Side-chain choices for a minibinder against esterase HI_1161

This site on the Actinomyces esterase HI_1161 poses a mixed chemical problem. Backbone groups available for hydrogen bonding lie among hydrophobic side chains and charges of both signs, and a binder must compensate for the water it displaces from each polar group.

Target sequence: MSDENTPTSQSADLPVAFPAFAARPFPDPRPAGSAVSATSALGTAGLEDSERGTLMATLRMEVIERSAERTVVRMPVDGARQVVGILHGGASAALIETAASVAARQAGPEGTVPVGAELHVSHLRPAHRGWVTAVATPTHRGRRTAVYEVRVSSEDGEPVAVGSLRSLYTPLDAQDALDSQEPPAPHRG

Starting minibinder, 67 residues: SDMHLSAEAFTDSDGRVTARVTDLDTGDTRIVNRARLEIEDGKLILYAIVYDDNGRPYKVRTERDLN

All structures and binding outcomes here come from computation rather than experiment. Each step edits the binder and is compared with the incumbent, the best design so far.

1. What do G55K and R64Y, both in strand 6, do together? Prediction: The pair is expected to be damaging, and the starting design stays. Binder G55 lies lightly against target T133, V135 and S153, while binder R64 rests on target V16 and F18 and hydrogen-bonds to the A17 backbone. The variant cannot be placed reliably, so crowding at 55 and loss of the arginine's contacts are only possible explanations.

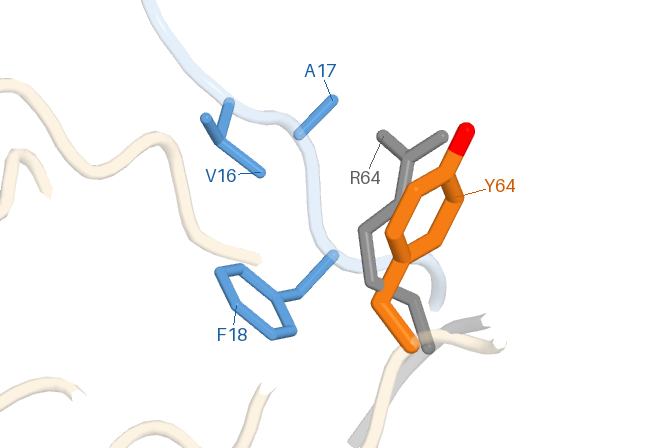
R64Y, with the variant laid onto the earlier pose, showing the old side chain in gray, the new in orange and target V16, A17 and F18 in blue. Only one of the repeated predictions is pictured each time, with dashes for its possible hydrogen bonds; the description keeps to bonds found in a majority of the models.

2. How does I31N in strand 3 fare? Prediction: It stabilizes the modelled complex and joins the incumbent. Asparagine keeps the backbone hydrogen bond to target R66 but loses isoleucine's packing against S67. Binder N33 gains a bond to the target V63 backbone, while binder R34 loses packing with target A45 and G46. A polar residue at 31 may let the adjoining loop settle more favorably.

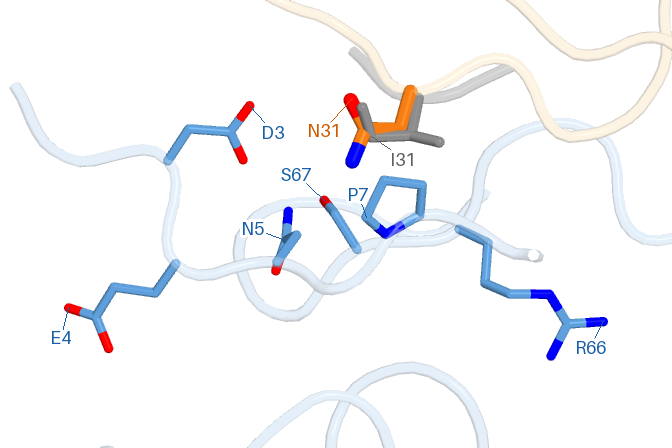
I31N beside target R66 and S67.

3. What follows from D52W in strand 5 with R64W? Prediction: The complex is expected to be strongly destabilized, so neither edit is kept. In the incumbent, the D52 backbone bonds to target R70, and binder R64 engages target V16, A17 and F18. No dependable arrangement emerges for the variant. Either bulky tryptophan could be responsible.

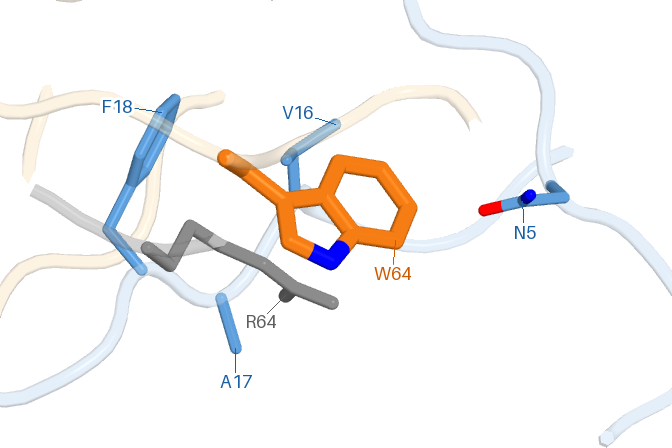
R64W with target V16, A17 and F18.

4. What happens when L46Y in strand 5 accompanies R64L? Prediction: Severe damage to binding is computed, and the incumbent holds. Binder Y46 keeps contact with target F18 and also reaches F21. Binder L64 still meets F18 but loses target V16 and the A17 hydrogen bond, which a leucine side chain cannot make. Binder N33 also loses its bond to target G46. Arginine's reach and hydrogen-bond donors probably matter, although the tyrosine may share the blame.

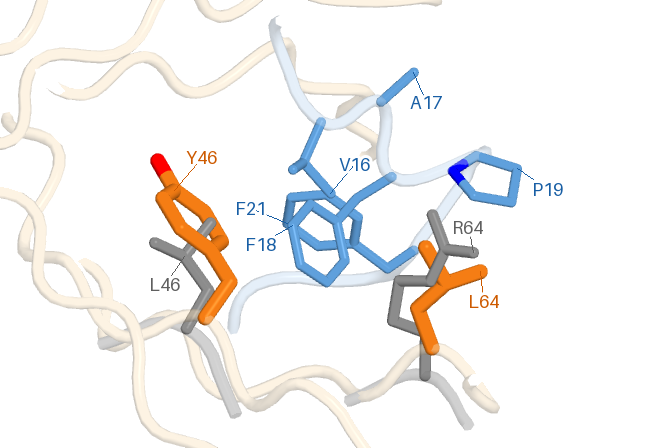
R64L and L46Y near target V16, A17, F18 and F21.

5. How does the complex respond to Y51L in strand 5? Prediction: It is greatly destabilized in the model, and tyrosine stays. Binder Y51 lies against target I64, V72 and T133, with backbone hydrogen bonds to E65 and R70. Leucine holds no lasting contact, the binder shifts, and binder N31 and N33 lose their bonds to target R66 and G46, respectively. A broad ring appears to seat this region in a way the smaller, branched side chain cannot.

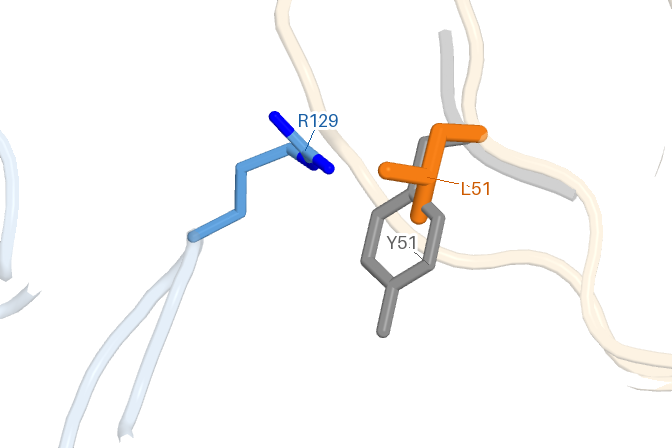
Y51L near target R129, with the old binder laid onto the new pose.

6. What comes of the loop edit N33M with P57F in strand 6? Prediction: The combination is expected to be highly damaging and is dropped. Binder N33 hydrogen-bonds to the target backbone at G46, V63 and I64, and binder P57 both bonds to and leans on target F26. The variant's placement is uncertain. Methionine lacks asparagine's amide and phenylalanine is much larger than proline, but their effects cannot be separated.

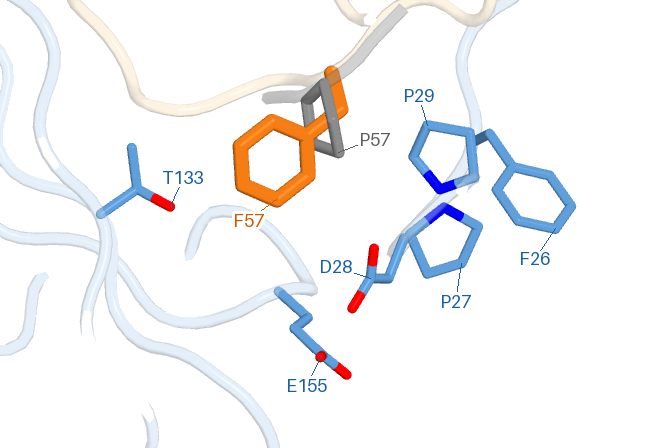
P57F near target F26, P27 and P29, with the variant laid onto the earlier pose.

7. What is the effect of Y51F? Prediction: It is tolerated, with computed binding about the same, and the incumbent remains. Phenylalanine preserves the packing with target I64, V72 and T133 and the backbone bonds to E65 and R70. Elsewhere, binder D2 gains a salt bridge to target R24. Taken with Y51L, this suggests that the ring matters and the hydroxyl is dispensable.

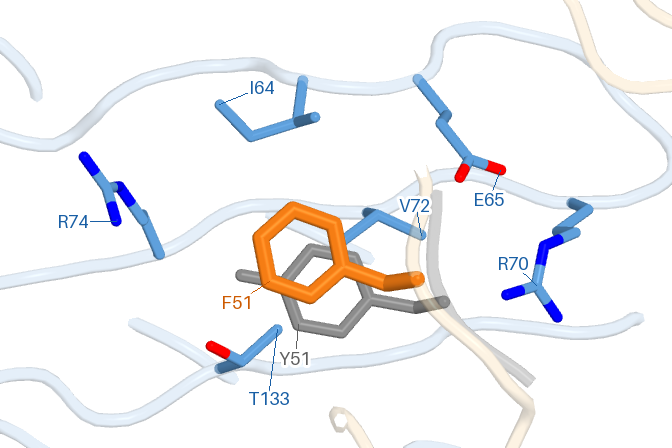
Y51F among target I64, V72 and T133.

8. How do P57A and Y58H in strand 6 fare? Prediction: Together they are expected to be neutral, and neither is adopted. Alanine retains proline's backbone bond and packing with target F26. Histidine, like tyrosine, covers target A23, R24 and P25, and it adds a bond to the A23 backbone. The preserved contacts may explain why little changes.

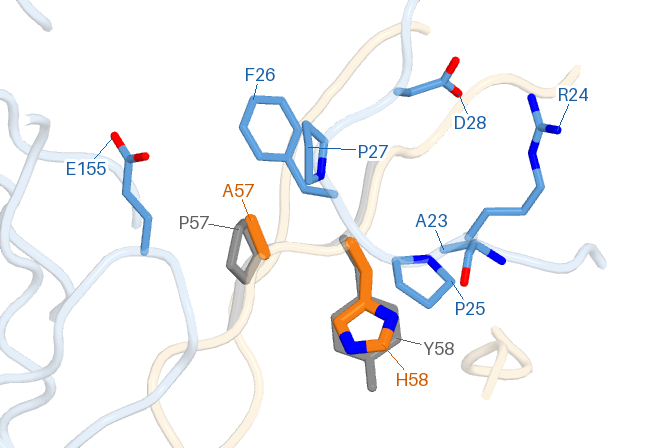
Y58H and P57A along target A23, R24, P25 and F26.

9. What does R36K in strand 4 do? Prediction: Modelled stability is essentially unchanged, so arginine stays. It only grazes target L42, and lysine only grazes A41. A salt bridge appears between binder D2 and target R24 without evident benefit. A swap that conserves charge seems easy to absorb at this peripheral position.

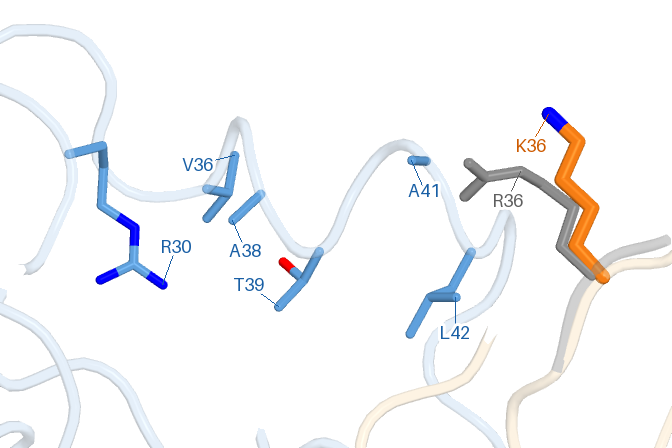
R36K near target A41 and L42.

10. What results from E63Q in strand 6? Prediction: The edit is expected to be tolerated, without displacing the incumbent. Glutamate and glutamine both merely brush target F18, so the negative charge probably contributes little to the interface.

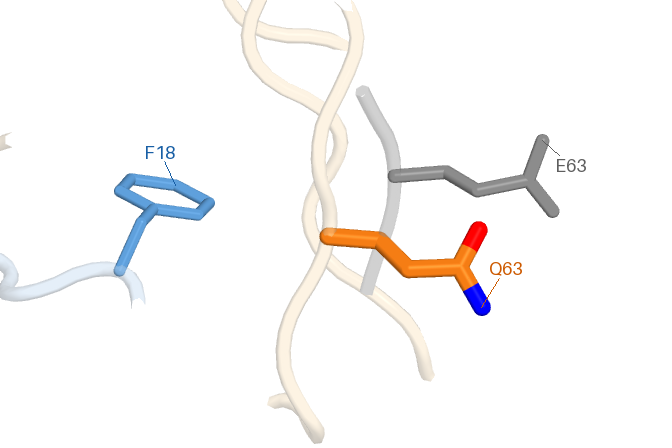
E63Q beside target F18.

11. How does V17W in strand 2 affect the complex? Prediction: Destabilization is expected, and valine is retained. Neither side chain has a persistent target contact, yet binder N33 loses its bond to target V63 and binder R64 its packing with target V16, while binder E8 gains contact with target P15. The large indole may disturb the binder's own packing and act indirectly.

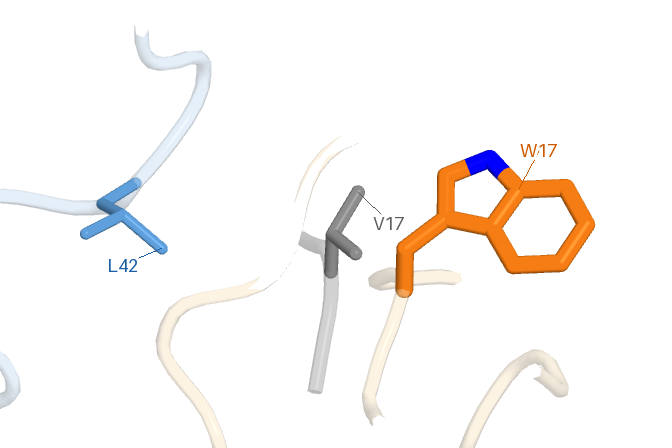
V17W with target L42.

12. What follows from K59D in strand 6? Prediction: The charge reversal is computed to be advantageous and is carried forward. Aspartate keeps the backbone bond to target R24, though lysine's packing with F26 is lost here, and binder R34 regains contact with target G46. In the starting design, K59 lies near the positive target R30, so replacing repulsion with attraction is a plausible cause.

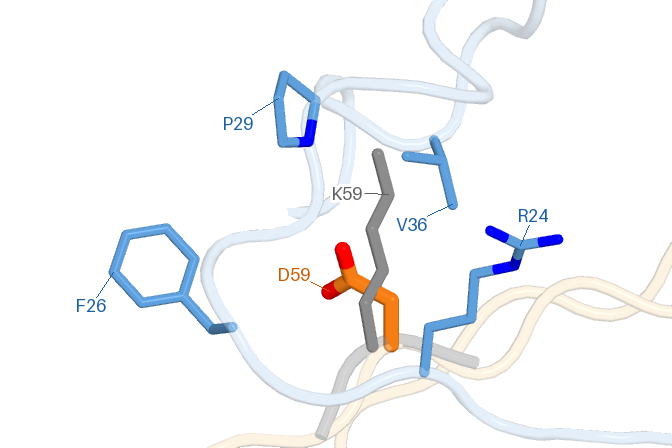
K59D near target R24, F26, P29 and V36.

13. What do S6T in strand 1 and D28I in strand 3 do together? Prediction: They stabilize the modelled complex, and both enter the incumbent. Serine only skims target F18 through F21, whereas threonine, with its extra methyl group, settles against A20. Binder position 28 has no sustained target contact before or after, and binder L5 and L24 lose packing with target A23 and A20, respectively. Both new residues are beta-branched and may favor their strands, but neither can be credited alone.

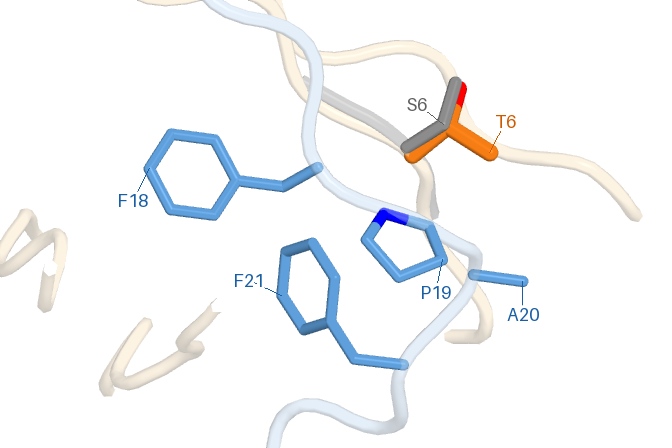
S6T alongside target F18, P19, A20 and F21.

14. How does E63S fare? Prediction: No appreciable change in binding is expected, and glutamate stays. Both residues make only glancing contact with target F18 and P19. Binder E8 gains packing with target P15 as binder N33 loses it with target I64. As with glutamine, the interface seems indifferent to this side chain.

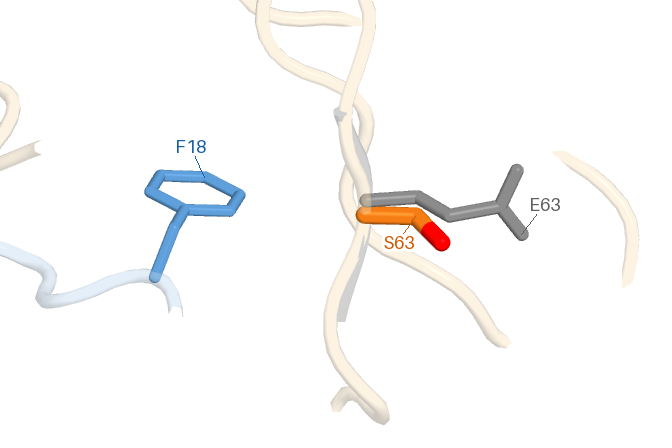
E63S beside target F18.

15. What comes of E8L in strand 1 with T29V in strand 3? Prediction: The pair is expected to be advantageous, and the variant becomes the incumbent. Glutamate scarcely meets target P15, V16 and A17, whereas leucine fits against A17. Binder position 29 goes from no steady contact to a faint one with target R70, while binder N33 and I49 lose packing with target R66 and T39, respectively. Leucine may better suit its nonpolar neighbors, though valine could also contribute.

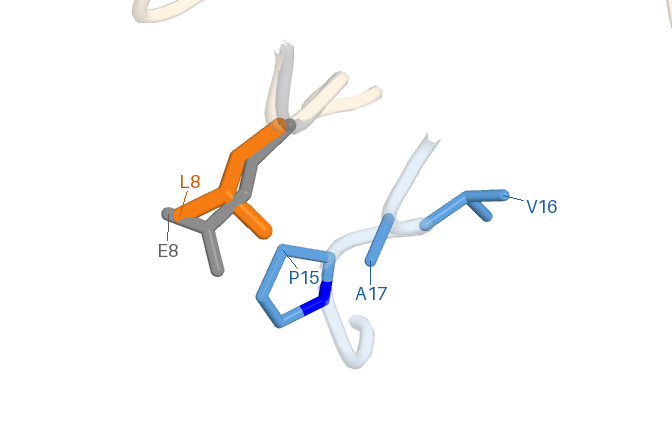
E8L next to target P15, V16 and A17.

The best design overall carries S6T, E8L, D28I, T29V, I31N and K59D. It is predicted to bind far better than the start, with a confidently modelled interface.

Final sequence: SDMHLTALAFTDSDGRVTARVTDLDTGIVRNVNRARLEIEDGKLILYAIVYDDNGRPYDVRTERDLN

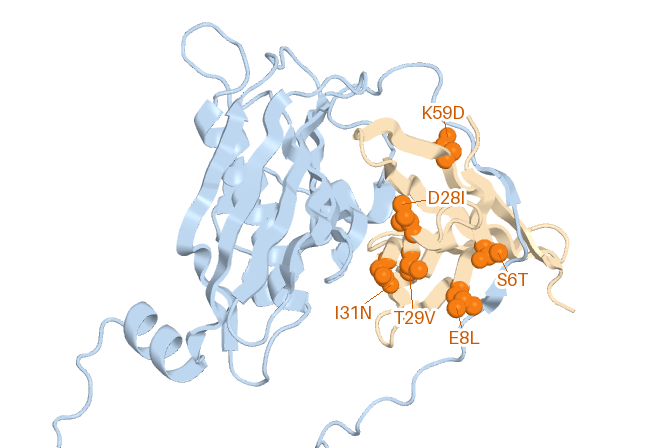
The whole final complex, with the target pale blue, the binder pale orange and side chains that differ from the start as orange spheres.

The predictions favor a binder that pairs with the target's backbone: positions 3, 5, 7 and 9 along target V16 to A23, positions 31 and 33 with R66 and I64, and positions 57 and 59 with F26 and R24. Around these bonds, binder L5, L37, L44, L46 and V60 provide nonpolar cover for target F18 and F21.

The clearest side-chain preferences are an aromatic ring at binder position 51, asparagine over isoleucine at 31, and aspartate over lysine at 59, where the final model shows a salt bridge to target R30. Binder T6 with I28, and L8 with V29, are favored as pairs. Keeping binder R64 and N33 looks prudent, although each is replaced only alongside another edit. Positions 36 and 63 tolerate the substitutions tried, as do 57 and 58 with alanine and histidine together. The predictions argue against losing the ring at 51, putting tryptophan at 17, or placing a positive charge beside target R30.